# Mutating a minibinder against cytochrome c

The target is a cytochrome c from Gammaproteobacteria: MSLIFCVALSGCEATAAGIPYLDEQKVSAGKIVYDNNCASCHGATLEGQPNWQKRSSAGYLPAPPHDETGHTWHHPDQMLFEFTKYGPQRYAGADYKSLMPAYERKLSDEEIWSVLAFIKSQWSEEIQKKHTEAFSQQ

The starting binder has 79 residues: MLREIYFKLLNKFMDDFEQIKKNAKNDKEKEKLVDELLDKFEEKIKEALKGKVSKKEAEKTTKEFMKRFKKITRVLLNV

Predicted complex (target, then binder):
Amino acid sequence: MSLIFCVALSGCEATAAGIPYLDEQKVSAGKIVYDNNCASCHGATLEGQPNWQKRSSAGYLPAPPHDETGHTWHHPDQMLFEFTKYGPQRYAGADYKSLMPAYERKLSDEEIWSVLAFIKSQWSEEIQKKHTEAFSQQ
Amino acid sequence: MLREIYFKLLNKFMDDFEQIKKNAKNDKEKEKLVDELLDKFEEKIKEALKGKVSKKEAEKTTKEFMKRFKKITRVLLNV
């Protein structure tokens, strides 16, 4: 897949795909970010928590998978970035019950894009293409 | 506010859509169930917007959300 050069083109440039999942350096950096910040809740193999689709008795959803069995690939690149940076409450409303923190003060924008690159790199090629086609072209 | 509504409805839409893909007997039933799902979600969008924006803006936003949901089904069904 040849996507990285889109940012260099003059005149007819759209912003490149956003999540740089084919950039091996960003993917490698993203794995470190994921292991240090995400894996404790979302799983070392992106599998999420048991019963992730059911709210706890306190009303919180467990951490969902980031592999292709979850909802991550159903969302545009910019939405995934903003959800990670600003957190669920700023995105889904102040009353939304989630234990996922905002990463605005802990991770740089570059690190957030790198962890998303790692996550998307773990999906099958078919799902990567479907995400780009159905959700990323806005 | 609209991104919040869209986020929640999209998650539920995708859950229901994936169940249709798994459970439908054939392509004809799949298409019928997807059309019914789209109609159901058009009503859910209208209800979610009720009282939050003007009627004119609710109609515009509903059409925008439905355009996106229809694109998703088209891409994911390879049509």
């Amino acid at each position: 897949m040849s996507l990285i050069f889109c940012v260099a083109l003059s005149g007819c440039e759209a912003t490149a795909a956003g999540i740089p999942y084919l950039d091996e350096q960003k993917v490698s950096a993203g794995k470190i970010v994921y292991d240090n910040n995400c894996a404790s809740c979302h799983g070392a193999t992106l599998e999420g928590q048991p019963n992730w689709q059911k709210r706890s008795s306190a009303g919180y959803l467990p951490a969902p998978p980031h592999d292709e069995t979850g909802h991550t690939w159903h969302h545009p690149d910019q939405m995934l970035f903003e959800f990670t940076k600003y957190g669920p409450q700023r995105y889904a409303g102040a009353d939304y019950k989630s234990l996922m923190p905002a990463y605005e003060r802990k991770l740089s924008d570059e690190e957030i894009w790198s962890v998303l690159a790692f996550i998307k790199s773990q999906w099958s090629e078919e799902i990567q293409k479907k995400h780009t086609e159905a959700f990323s072209q806005q | 506010m609209l991104r919040e509504i869209y986020f929640k409805l999209l998650n539920k839409f995708m859950d229901d859509f994936e169940q249709i893909k798994k459970n439908a007997k054939n392509d004809k039933e799949k298409e019928k169930l997807v059309d019914e799902l789209l109609d159901k979600f058009e009503e859910k969008i209208k209800e979610a917007l009720k009282g939050k924006v003007s009627k004119k803006e609710a109609e515009k936003t509903t059409k925008e959300f439905m355009k996106r949901f229809k694109k998703i089904t088209r891409v994911l069904l390879n049509v």

The binder's first helix lies across target residues His75, Met79, Phe83, Tyr91 and Ala92, a largely hydrophobic patch with Glu82 nearby. Its third helix meets target Trp73 and the stretch from Lys130 to Phe135.

All structures and outcomes here come from computation, not experiment. Each mutant is built on, and compared with, the best design so far, called the template. Mutations are always in the binder.

## Asp15 to Ala, Lys71 to Tyr, Val75 to Ser

Do these three mutations improve binding over the template? No, predicted binding declines.

In the template, Asp15 hydrogen-bonds to target Gln53 and His71, Val75 rests against target Glu133 and Ala134, and Lys71 only grazes the surface. The mutant has no reliable modelled position. Losing polar bonds and hydrophobic packing together could explain that.

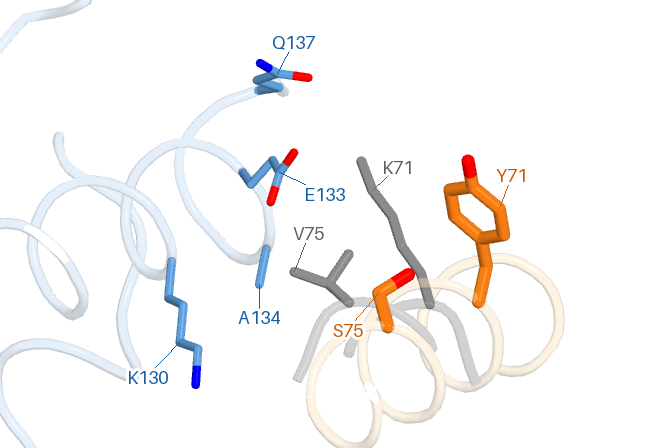
Val75 to Ser and Lys71 to Tyr, overlaid on the template's pose near target Lys130, Glu133 and Ala134, with old side chains gray, new ones orange and target residues blue. Here and below, any dashes link polar atoms that lie close in one sampled model; the discussion ignores those that don't recur across predictions.

## Phe7 to Tyr, Asn78 to Gly

With Tyr7 and Gly78 in the binder, is the complex more or less stable? It is predicted to be less stable.

Phe7 sits among target His75, Met79, Phe83, Tyr91 and Ala92, while Asn78, in a loop, has no lasting contact. Tyrosine adds a hydroxyl and glycine loosens the backbone, but the mutant cannot be placed with confidence, so the cause stays open.

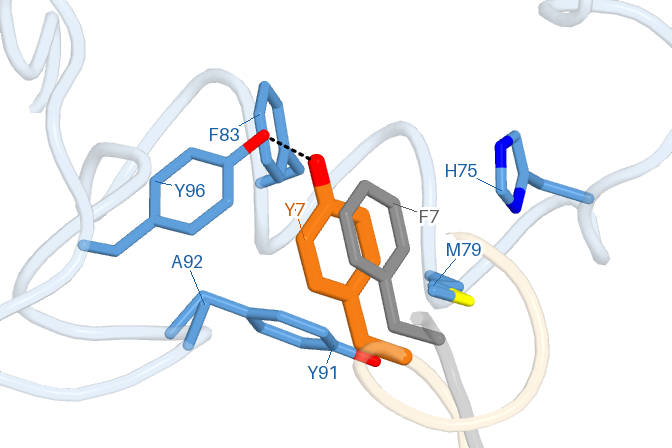
Phe7 to Tyr beside target His75, Met79, Phe83 and Tyr91.

## Arg3 to Gln, Ile72 to Ala

Can a mutant with Gln3 and Ala72 out-bind the template? No, it is predicted to fall short.

Arg3 forms a salt bridge with target Glu82 and leans on target Tyr91, while Ile72 meets target Phe135. Glutamine lacks the charge and alanine most of the bulk, so both helices may lose grip. No dependable pose emerges.

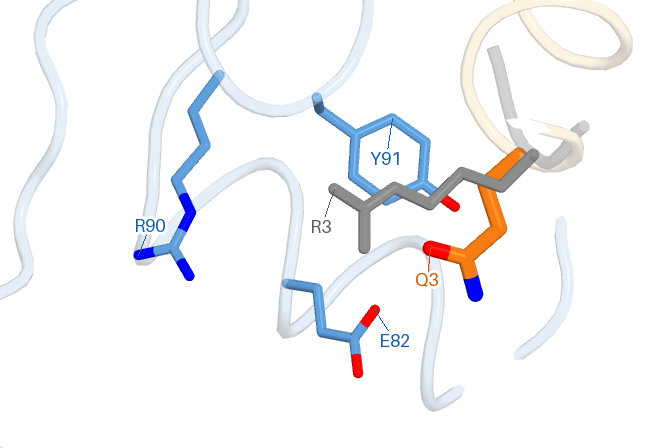
Arg3 to Gln near target Glu82, Arg90 and Tyr91.

## Arg3 to Asn, Asp15 to Arg

Do Asn3 and Arg15 make the binder stickier? No, it is modelled as less sticky.

Asparagine cannot keep the salt bridge to target Glu82, and arginine puts a long, positive side chain where a short acid bonds to target Gln53 and His71. Either could matter, but the mutant's placement is too uncertain to tell.

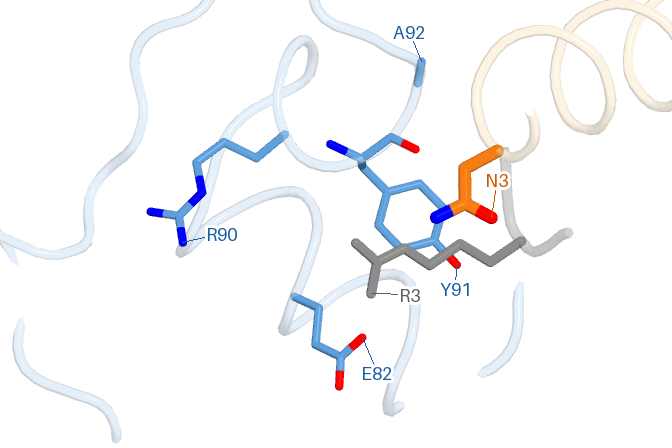
Arg3 to Asn, overlaid on the template's pose near target Glu82, Arg90 and Tyr91.

## Arg3 to Gly, Phe7 to Trp, Asn11 to Asp

Does this triple mutant bind better than the template? No, predicted binding is on a par, and the template stays.

Gly3 loses the salt bridge, and Asp11 only brushes target His75, to which Asn11 hydrogen-bonds. Trp7 keeps target His75, Met79, Phe83 and Tyr91 as partners. Its larger ring may offset the losses, or those polar contacts may count for little.

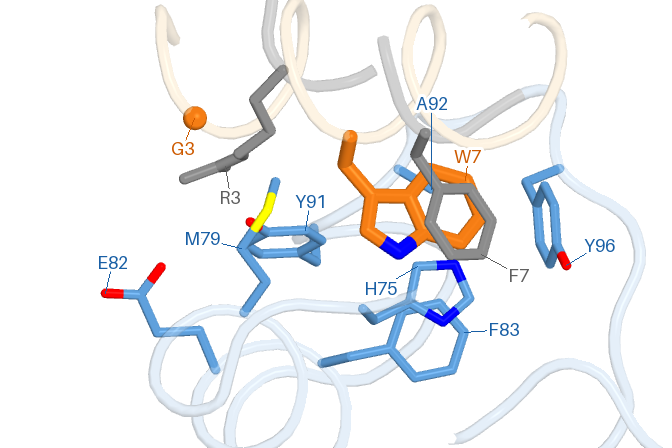
Phe7 to Trp and Arg3 to Gly beside target Met79, Glu82, Phe83 and Tyr91.

## Glu4 to Lys, Asn11 to His

Would Lys4 and His11 leave the complex more or less stable? Less stable, by prediction.

Glu4 touches target Ala92, and Asn11 contacts target His71 and His75. The mutations reverse a charge and bring a bulkier ring toward two histidines. Without a trustworthy pose, neither can be singled out.

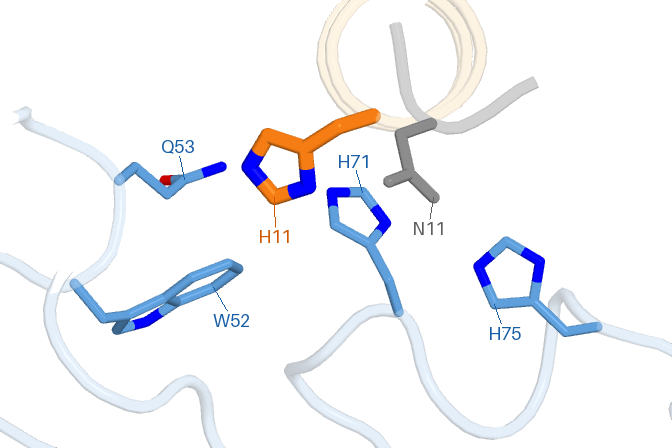
Asn11 to His, overlaid on the template's pose near target Gln53, His71 and His75.

## Phe7 to Ala, Met14 to Leu

Can the binder outdo the template with Ala7 and Leu14? No, its computed binding falls short.

Alanine strips away the ring that covers the hydrophobic patch. Leucine puts a branched side chain where flexible Met14 fits against target His74 and Phe135. Poorer packing is a plausible cause, though the new contacts are unresolved.

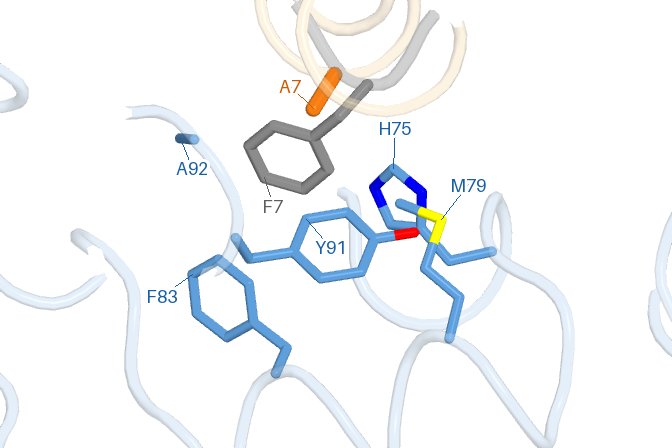
Phe7 to Ala, overlaid on the template's pose near target Met79, Phe83 and Tyr91.

## Asp15 to Leu, Lys71 to Tyr, Ile72 to Val

Does this trio make the binder stickier? No, it is expected to be less sticky.

Leucine cannot make Asp15's hydrogen bonds, valine shortens the side chain touching target Phe135, and tyrosine adds a ring at the interface's edge. The mutant finds no convincing fit, and the three effects cannot be separated.

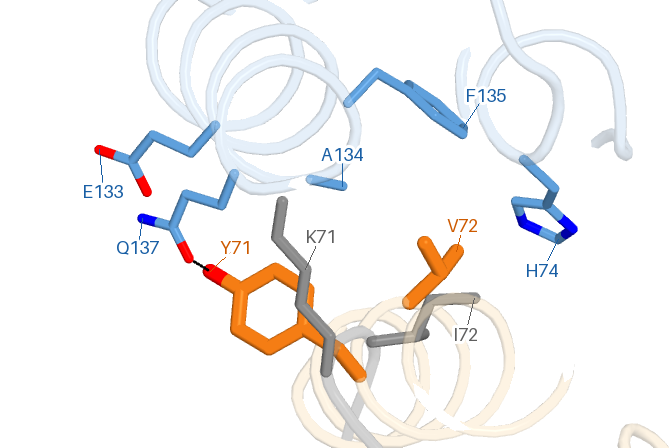
Ile72 to Val and Lys71 to Tyr near target Glu133, Ala134 and Phe135.

## Arg3 to Gln, Phe7 to Tyr

Is binding improved with Gln3 and Tyr7? No, it is predicted to decline.

The pair removes the charge facing target Glu82 and adds a hydroxyl to the ring on the hydrophobic patch, leaving no reliable pose. Each mutation has now appeared in two weaker mutants, always in company, so neither is shown to be harmful alone.

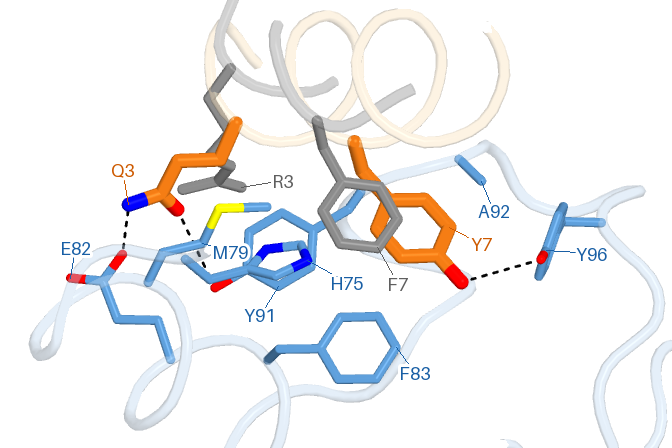
Phe7 to Tyr and Arg3 to Gln beside target Met79, Glu82, Phe83 and Tyr91.

## Phe7 to Tyr, Phe17 to Leu

If Tyr7 and Leu17 go in, is the complex more or less stable? It is predicted to be far more stable, and this mutant becomes the template.

The binder shifts. Tyr7 lies against target Pro76, Met79 and Tyr91, leaving Phe7's other partners, His75, Phe83 and Ala92. Binder Tyr6 gains a hydrogen bond to target Gln138 and binder Lys8 reaches target Tyr91, while binder Asn11 loses its bond to target His75.

Position 17 has no lasting target contact before or after. Since Tyr7 fares poorly with other partners, Leu17 may adjust the binder's own packing to suit it, though the contacts do not show this.

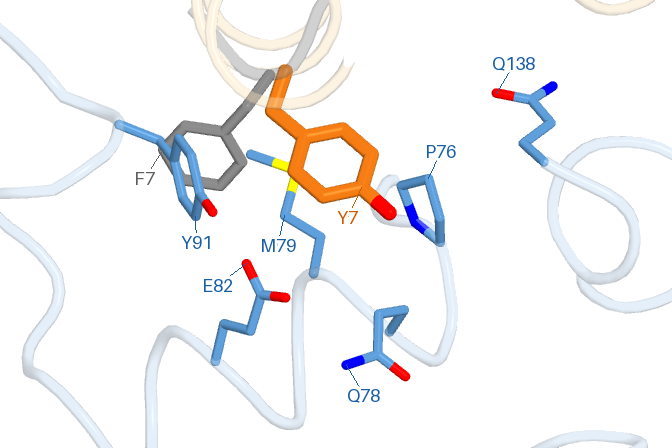
Phe7 to Tyr, with the old binder overlaid on the new pose, near target Pro76, Met79, Tyr91 and Gln138.

## Asp15 to Glu, Glu18 to Asp

Can a mutant with Glu15 and Asp18 out-bind the template? No, it is predicted to fall far short.

Both mutations keep the charge and change only the length. The shorter Asp18 loses Glu18's contact with target His71, while neither acid at position 15 now holds the target steadily. The binder moves, and its Tyr6 and Lys8 let go of target Gln138 and Tyr91, which may explain the size of the drop.

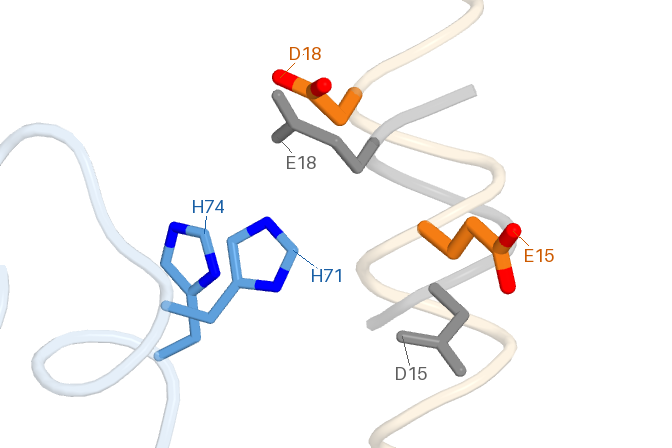
Glu18 to Asp and Asp15 to Glu near target His71 and His74.

## Met14 to Phe, Lys22 to Tyr, Ile72 to Met

Do these mutations make the binder stickier? No, it is modelled as far less sticky.

Phe14 keeps Met14's contact with target His74 but misses Phe135. Met72 still reaches target Phe135, but binder Leu76 no longer does, and Tyr22 loses Lys22's faint touch on target Gln53. Binder Tyr6 also stops packing against target Gln138. Thinner coverage of this end of the target is a plausible cause.

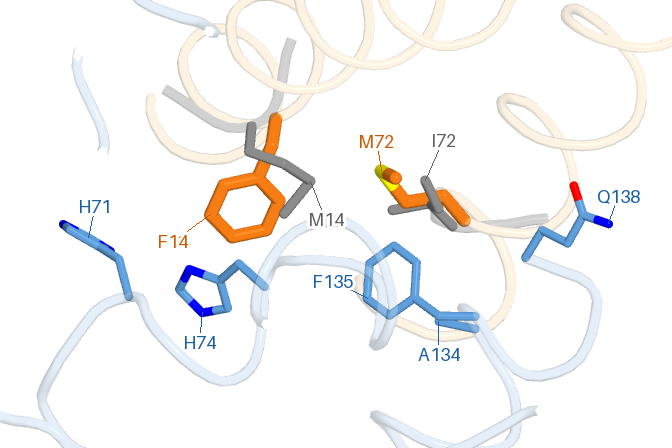
Met14 to Phe and Ile72 to Met beside target His74, Ala134 and Phe135.

## Asn11 to Tyr, Asp15 to Glu

Do Tyr11 and Glu15 improve on the template's binding? No, predicted binding declines sharply.

Asn11 touches only target Met79, whereas Tyr11 also reaches His75, Phe83, Tyr91 and Ala92. Position 15 still has no steady partner. The pose shifts, giving binder Glu4 a salt bridge to target Arg90 but breaking hydrogen bonds from binder Tyr6 and Lys71 to target Gln138 and Glu133.

Glu15 has now appeared in two large declines that free Tyr6. That makes it a suspect, although its own contacts offer no explanation.

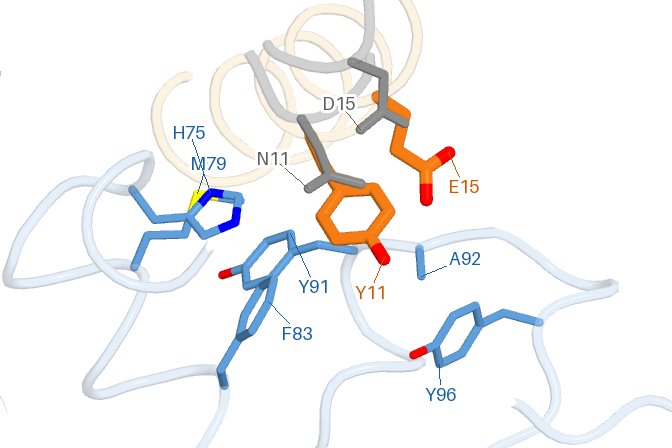
Asn11 to Tyr and Asp15 to Glu, shown with target His75, Met79, Phe83 and Tyr91.

## Met14 to Ser, Val75 to Tyr

Would Ser14 and Tyr75 make the complex more or less stable? Far less stable, the prediction says.

Met14 spans target His74 and Phe135, and Val75 nestles against target Lys130, Glu133 and Ala134. Serine may be too small and polar for the first spot, and tyrosine too large for the second. There is no credible pose to confirm either idea.

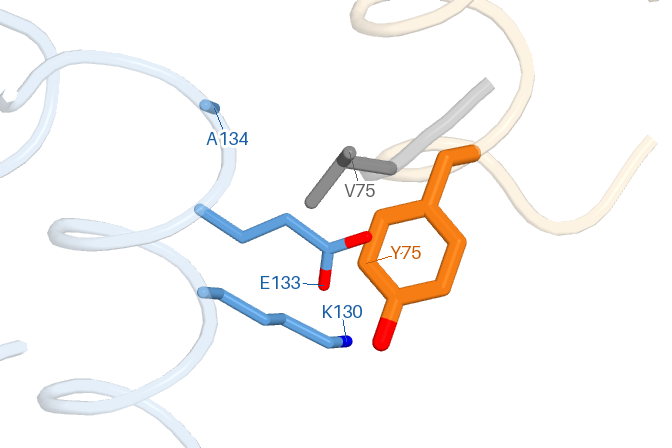
Val75 to Tyr, overlaid on the template's pose near target Lys130, Glu133 and Ala134.

## Asn11 to Tyr, Glu57 to Leu, Lys67 to Arg

Can this triple mutant out-bind the template? Yes, it is predicted to, and it becomes the new template.

Tyr11 again extends beyond target Met79 to His75, Phe83, Tyr91 and Ala92, covering the patch that Phe7 holds in the starting design. This time binder Tyr6 stays on target Gln138, and binder Tyr7 gains a hydrogen bond to that residue's backbone.

Positions 57 and 67 make no steady target contact before or after. Aromatic packing is therefore the most visible explanation, but indirect help from Leu57 or Arg67 remains possible.

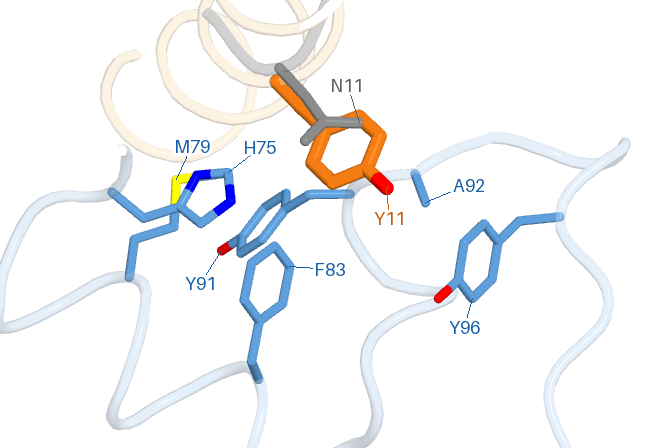
Asn11 to Tyr among target His75, Met79, Phe83, Tyr91 and Ala92.

## Glu4 to Phe, Lys8 to Phe, Lys71 to Leu

Do these three hydrophobic replacements make the binder stickier? No, it is predicted to be less sticky.

Phe4 touches target Arg90 and Tyr91 but cannot form Glu4's salt bridge to Arg90. Phe8 only skims target Tyr91, which Lys8 lies against, and position 71 stays marginal. Binder Tyr7 also loses target Gln78 and Gln138. Charged side chains may suit this edge of the site better than rings do.

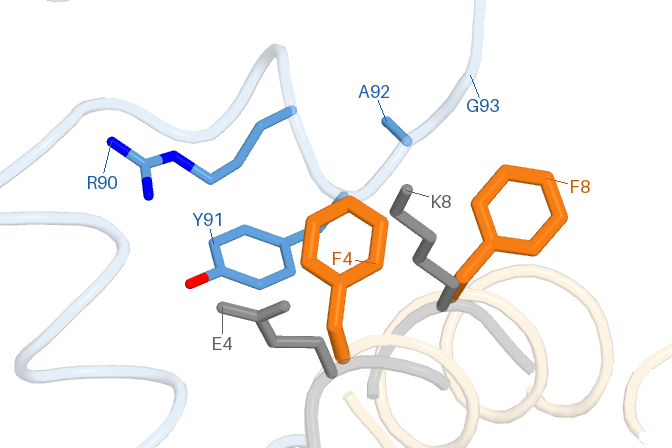
Glu4 to Phe and Lys8 to Phe near target Arg90, Tyr91, Ala92 and Gly93.

## What this target wants from a binder

The best design carries Phe7 to Tyr, Asn11 to Tyr, Phe17 to Leu, Glu57 to Leu and Lys67 to Arg. It has a confidently modelled interface and is predicted to bind far better than the starting binder.

Its sequence is: MLREIYYKLLYKFMDDLEQIKKNAKNDKEKEKLVDELLDKFEEKIKEALKGKVSKKLAEKTTKEFMRRFKKITRVLLNV

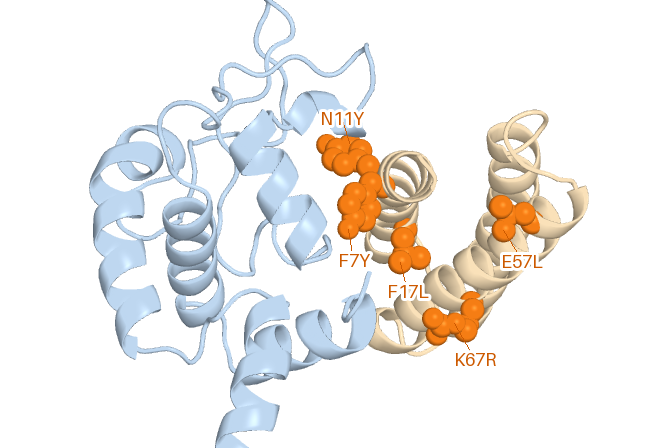
The final complex, with the target pale blue, the binder pale orange and side chains that differ from the start as orange spheres.

The predictions favor aromatic rings on the binder's first helix: Tyr11 over the patch around target Met79, Phe83 and Tyr91, with Tyr7 alongside and both Tyr6 and Tyr7 hydrogen-bonding to target Gln138. Complementary charges border them, pairing binder Arg3 with target Glu82 and binder Glu4 with target Arg90.

They also favor medium-sized hydrophobic side chains at binder Met14, Ile72, Val75 and Leu76, which together cover target Trp73, His74, Lys130 and Glu133 to Phe135.

They disfavor mutants that resize positions 14, 72 or 75, replace Asp15, or trade the charges at 4 and 8 for rings, though each of these changes comes with others. That context matters: Tyr7 and Tyr11 each appear in both weaker and stronger predicted binders, so a mutation from one poor combination can be worth trying in another.